The target is a bacterial promiscuous acyl-CoA thioesterase.

Target sequence: MTKEQVNKKAMSESKSIKTSQVYPQDTNHLHTMFGGILMANVDEIAAITAVKHAGNSVVTASTDSVDFLLPIKNGDILSYEAMVSYTGSSSMEICVQIIIEDVFEGERKLAALSFLTFVALDENGKPVRVPQVYPEDKVEKWFHETAPQRVARRKERRDESKNTIEYLSKIQHIEN

Starting binder sequence: DDNITITVEYWKDEDDGNYYAAVTVDDKDDGDTAIFAVAFDEGDDYVAVNYKGKLYIVPLDFQ

All structures and outcomes here are computed predictions, not experimental measurements.

## Mutant 1: N18E

Problem: Is the substitution N18E expected to let the binder engage the target more strongly?

Solution: Yes, more strongly, in the prediction. N18, on the binder's second strand, hydrogen-bonds to the target's R158. Glutamate turns that into a salt bridge and also rests against the target's V151. A longer, negative side chain seems to suit this positively charged stretch of helix, and the mutant becomes the running best.

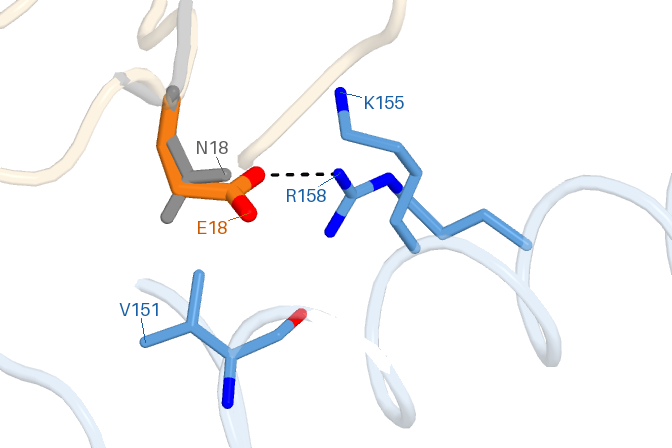
N18E beside the target's V151, K155 and R158, with the old side chain gray, the new one orange and target residues blue. In every panel, a dashed line is a polar contact in that particular model; the text goes by what most predictions agree on, which may be fewer bonds.

## Mutant 2: E9Y+T24I+A39I+D41N

Problem: How does E9Y+T24I+A39I+D41N affect predicted recognition of the target?

Solution: Predicted recognition improves, and all four substitutions carry forward. On the third strand, A39 touches only the target's R158, whereas isoleucine also reaches A61 and T117. In the nearby loop, D41N gives up salt bridges to the target's K155, R158 and K162 for hydrogen bonds to R158, D159 and the K155 backbone, probably relieving repulsion from D159.

E9Y keeps contact with the target's K126 but loses its salt bridge, and T24I brushes the target's N124 and G125. No one substitution can take the credit.

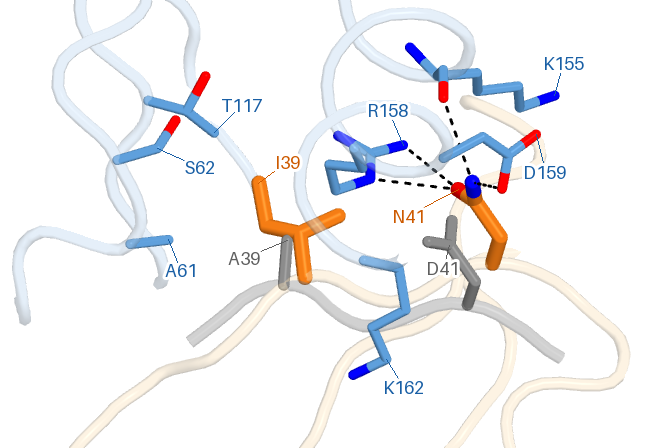
D41N and A39I with the target's A61, T117, K155, R158, D159 and K162.

## Mutant 3: A48E

Problem: Does A48E sacrifice predicted binding strength?

Solution: No, predicted strength improves, so A48E is kept. The binder's A48, on the fourth strand, has no lasting contact, and glutamate only grazes the target's I165. So light a touch does not explain the gain.

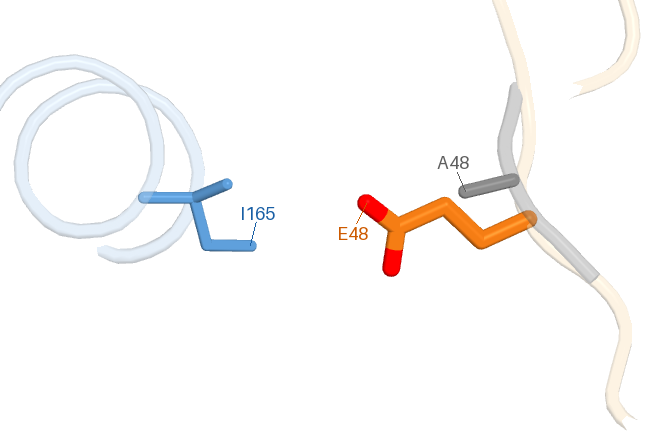
A48E with the target's I165.

## Mutant 4: I35V

Problem: Will I35V let the modelled binder engage the target more strongly?

Solution: No, it is predicted to engage about as strongly. The binder's I35, on the third strand, skims the target's V59, L121, E123 and G125. Valine, one carbon smaller, skims only V59 and L121, suggesting that the other contacts matter little. The running best is unchanged.

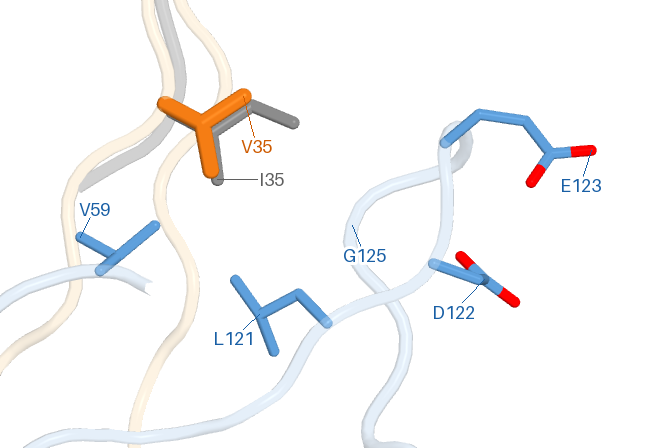
I35V with the target's V59, L121, E123 and G125.

## Mutant 5: I35V+V38A

Problem: What does I35V+V38A do to computed recognition?

Solution: Computed recognition suffers, and the pair is dropped. The binder's V35 settles against the target's V59, while position 38 grazes the target's A61 before and after. Elsewhere, some packing is gained, but the binder's W11 loses the target's V119.

Since I35V alone is neutral, suspicion falls on V38A or the combination. Side chains alternate sides along a strand, so the binder's V38 may point inward and support the fold.

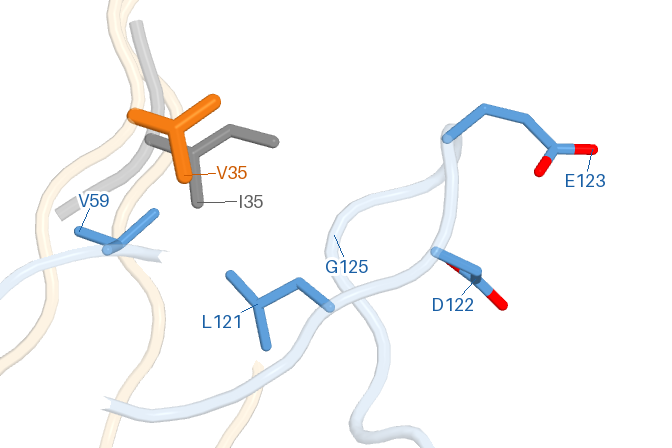
The I35V part of this pair, with the target's V59, L121, E123 and G125.

## Mutant 6: I35V+V38L+F40N+D44N

Problem: Does I35V+V38L+F40N+D44N cost the binder any predicted strength?

Solution: Yes, predicted strength falls sharply, and the mutant is discarded. It cannot be placed reliably on the target, so its contacts are unknown. Beforehand, the binder's V38 and F40 only brush the target's A61 and R158, respectively, and its D44 sits near the target's like-charged D159. Replacing a large hydrophobic residue with asparagine, as F40N does, could unsettle the binder's core, but that change is not tested alone.

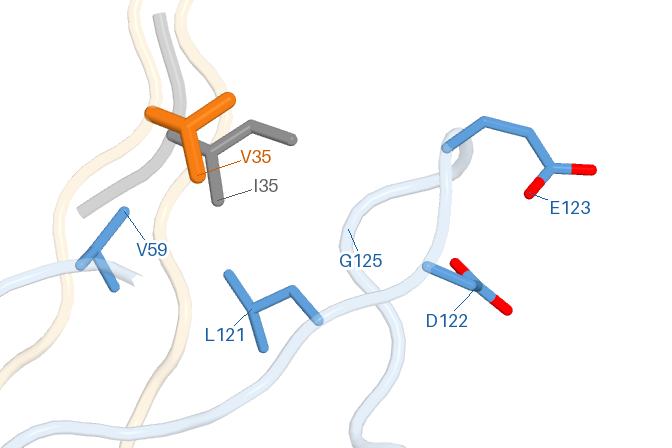
I35V from this combination, with the target's V59, L121, E123 and G125.

## Mutant 7: E14R+I24V+F36Y+D44V

Problem: Is E14R+I24V+F36Y+D44V predicted to engage the target more strongly?

Solution: No, far less strongly in the prediction, so the running best stands. E14R keeps a faint contact with the target's S89, as I24V does with the target's N124 and G125. F36Y loses a light touch on the target's V59, and D44V removes a negative charge near the target's D159.

Elsewhere, the binder's W11 comes off the target's L121 and the binder's A37 off the target's V59, though other contacts form. This hints at a shifted fit without clearly explaining so large a loss.

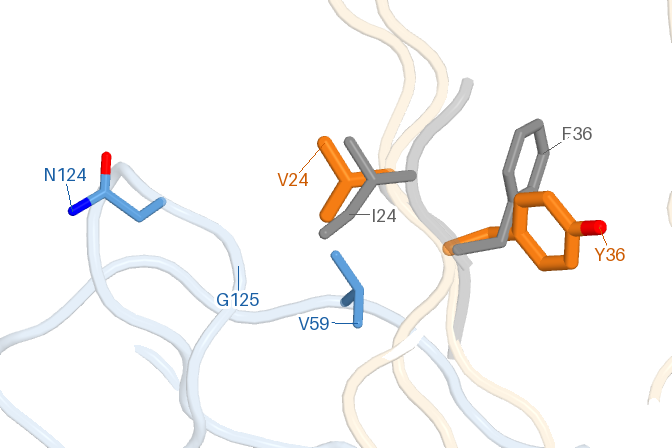
I24V and F36Y with the target's V59, N124 and G125.

## Mutant 8: D13R

Problem: How does D13R change modelled recognition of the target?

Solution: Modelled recognition suffers badly, and aspartate stays. The binder's D13, on the first strand, nestles against the target's G88 and S89, hydrogen-bonding to the S89 side chain and the backbone of S89 and S90. The mutant has no dependable binding arrangement. A short carboxylate is good at accepting hydrogen bonds from such a loop, a job that long, positive arginine probably cannot do.

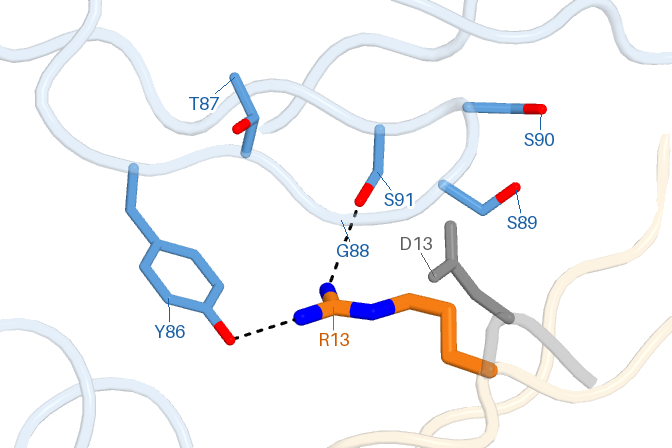
D13R with the target's Y86 through S91.

## Mutant 9: K12Y

Problem: Does K12Y sacrifice computed binding strength?

Solution: No, computed strength is preserved. Neither side chain holds a target contact at this first-strand position. New contacts appear elsewhere, including hydrogen bonds from the binder's backbone to the target's Y86 and K155, but they bring no clear benefit. K12Y is not kept.

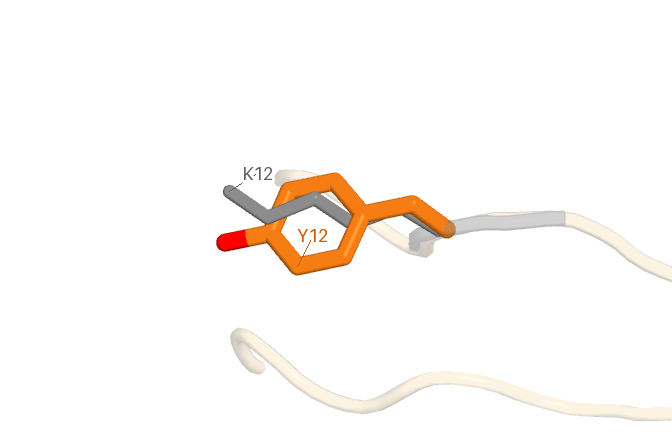
K12Y, with no target residue near enough to draw.

## Mutant 10: I35V+L55I

Problem: Will I35V+L55I give stronger predicted engagement?

Solution: No, predicted engagement is about the same, and neither substitution is adopted. I35V again trims faint contacts with the target's E123 and G125. On the fifth strand, L55I loses a glancing contact with the target's terminal N176, while the binder's N41 gains packing against the target's R158. These shifts seem to matter little overall.

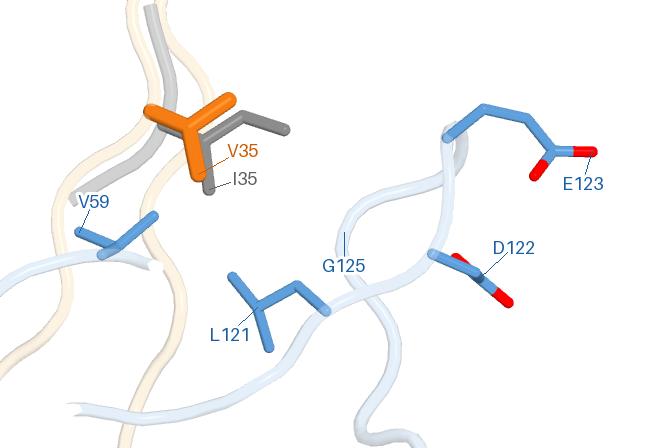
I35V with the target's V59, L121, E123 and G125.

## Mutant 11: D30S

Problem: What is the effect of D30S on predicted recognition?

Solution: Predicted recognition looks essentially the same. This binder loop position has no stable target contact as aspartate or serine, so its charge appears unimportant to the interface. The running best keeps D30.

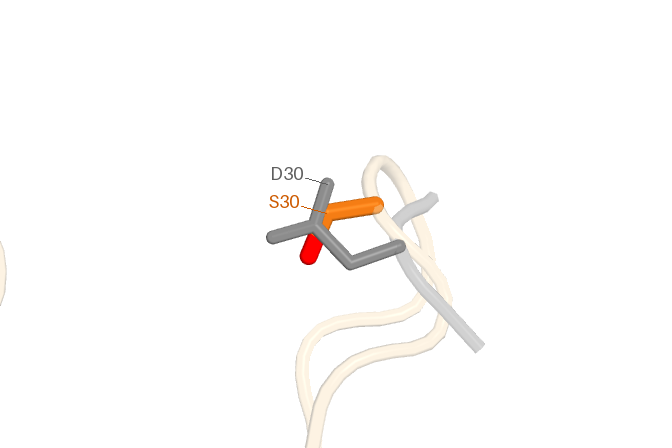
D30S, with no target residue close enough to show.

## Mutant 12: D16S+A22T+V38L+L55S

Problem: Does D16S+A22T+V38L+L55S sacrifice modelled binding strength?

Solution: Yes, modelled strength is sacrificed, and the set is dropped. In a binder loop, D16S keeps contact with the target's Y86 but loses G88 and a hydrogen bond to S91. A22T adds contact with the target's L121 and a hydrogen bond to the G125 backbone. V38L still grazes the target's A61, and L55S leaves the target's N176.

The binder's W11 and Y20 also lose their respective contacts with the target's L121 and V119. The losses may outweigh the gains, though no single cause is isolated.

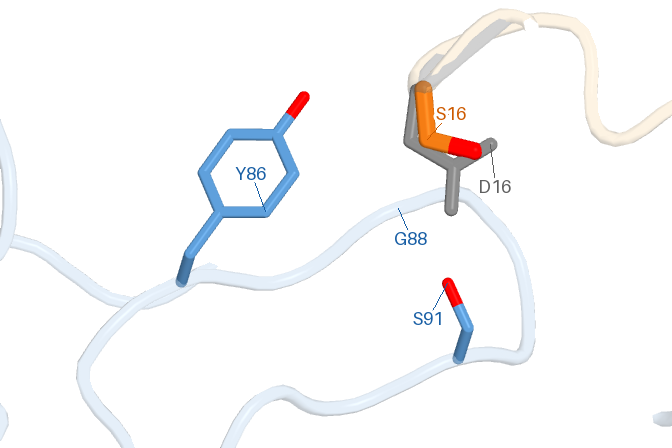
D16S with the target's Y86, G88 and S91.

## Mutant 13: Y9K+Y20M+F40H+L55M

Problem: Is Y9K+Y20M+F40H+L55M expected to strengthen engagement?

Solution: No, predicted engagement is far weaker, and the running best stands. The mutant has no trustworthy placement, so only the old contacts offer clues. Y20M removes a tyrosine that lies against the target's V119 and hydrogen-bonds to S91. Y9K puts a positive charge where a ring meets the target's K126 and P127, which could be repulsive. F40H and L55M replace residues with only faint target contacts, but might disturb the fold.

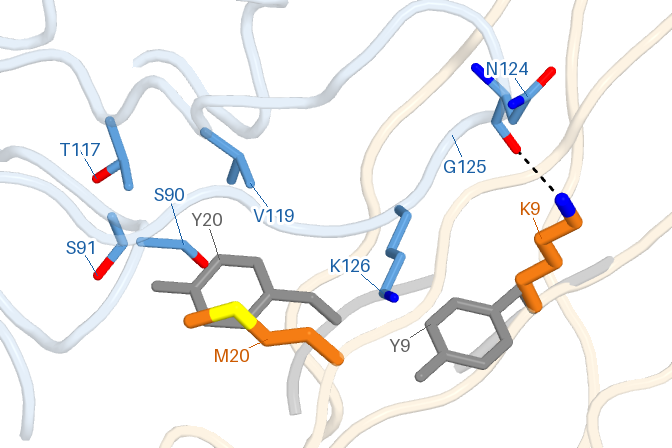
Y20M and Y9K with the target's S91, T117, V119, G125 and K126.

## Mutant 14: I4V+Y9I+V25I+I35V

Problem: How does I4V+Y9I+V25I+I35V affect computed recognition?

Solution: Computed recognition improves, making this the running best. Y9I shifts first-strand packing from the target's K126 and P127 to G125 and K126. Binder positions 4 and 25 have no lasting target contact before or after, and I35V is neutral when tried alone. A closer fit to the target loop or better internal packing could be responsible, even though the binder's W11 loses the target's V119.

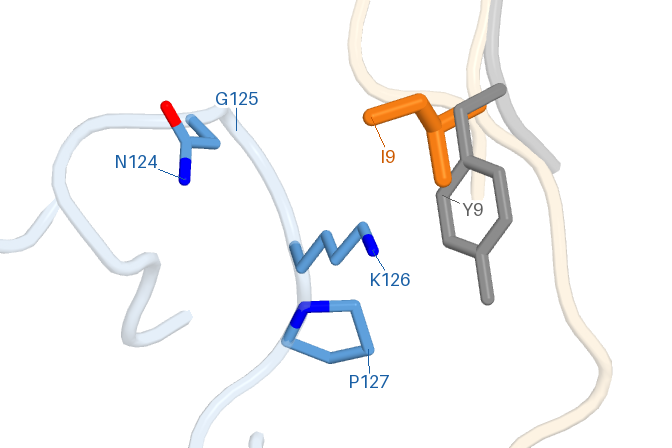
Y9I with the target's N124, G125, K126 and P127.

## Mutant 15: D30S

Problem: Does D30S sacrifice predicted strength in this new background?

Solution: No, predicted strength is preserved. As before, neither side chain forms a steady contact with the target, and the substitution is not carried forward.

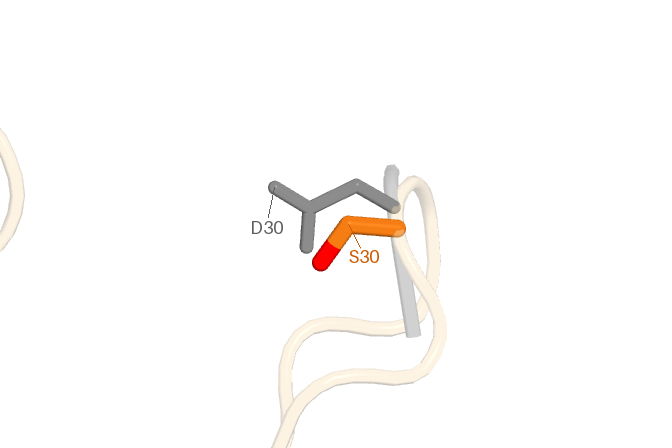
D30S, with no target residue within drawing distance.

## Mutant 16: Y10E+D15K

Problem: Will Y10E+D15K let the modelled binder engage the target more strongly?

Solution: Yes, it is predicted to engage more strongly, and both substitutions are kept. The binder's loop residue D15 rests on the target's G88 and S89. Lysine instead lies along the target's Y86, T87 and G88, hydrogen-bonding to Q132 and the T87 backbone. Its reach and hydrogen-bond-donating tip offer a plausible explanation. Binder position 10 has no steady target contact either way, but Y10E may still contribute.

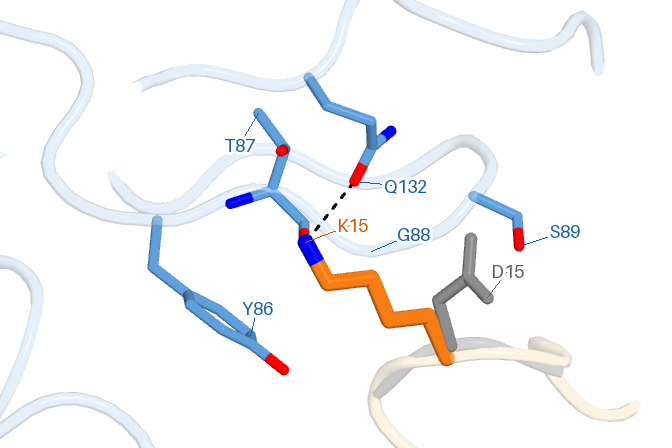
D15K with the target's Y86, T87, G88, S89 and Q132.

## The resulting design

Mutant 16 is the overall best and is predicted to bind far better than the start. It carries I4V+E9I+Y10E+D15K+N18E+T24I+V25I+I35V+A39I+D41N+A48E.

Final binder sequence: DDNVTITVIEWKDEKDGEYYAAVIIDDKDDGDTAVFAVIFNEGDDYVEVNYKGKLYIVPLDFQ

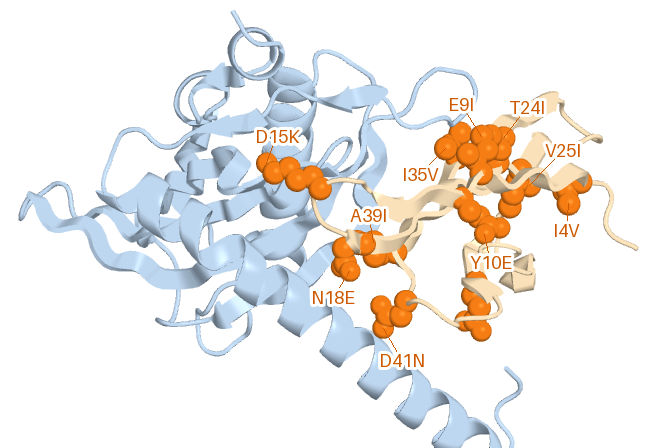
The whole final complex, with the target pale blue, the binder pale orange and side chains that differ from the start as orange spheres.

## What this target wants

Along the target's Y86 to S91 stretch, the predictions favor hydrogen bonding: aspartates at binder positions 13 and 16, and a long donor such as lysine at 15. Nearby, the binder's E14 pairs with the target's R129.

Against the target helix bearing K155, R158 and D159, they favor glutamate at binder position 18 and, with less direct evidence, neutral asparagine at 41. The binder's D44 bridges to the target's K162 despite lying near D159.

Between these polar regions and beside them, the favored design uses nonpolar packing. The binder's A37 and I39 cover the target's V59, A61 and T117, and its Y20 meets the target's A61 and V119 while hydrogen-bonding to S91. The binder's I9 and W11 cover the target's L121, G125, K126 and P127.

The predictions argue most directly against arginine at binder position 13. They also suggest caution in replacing the binder's D16, Y20, F36, V38, F40 or D44, although that evidence comes only from combined substitutions, and they show little to gain from K12Y or D30S.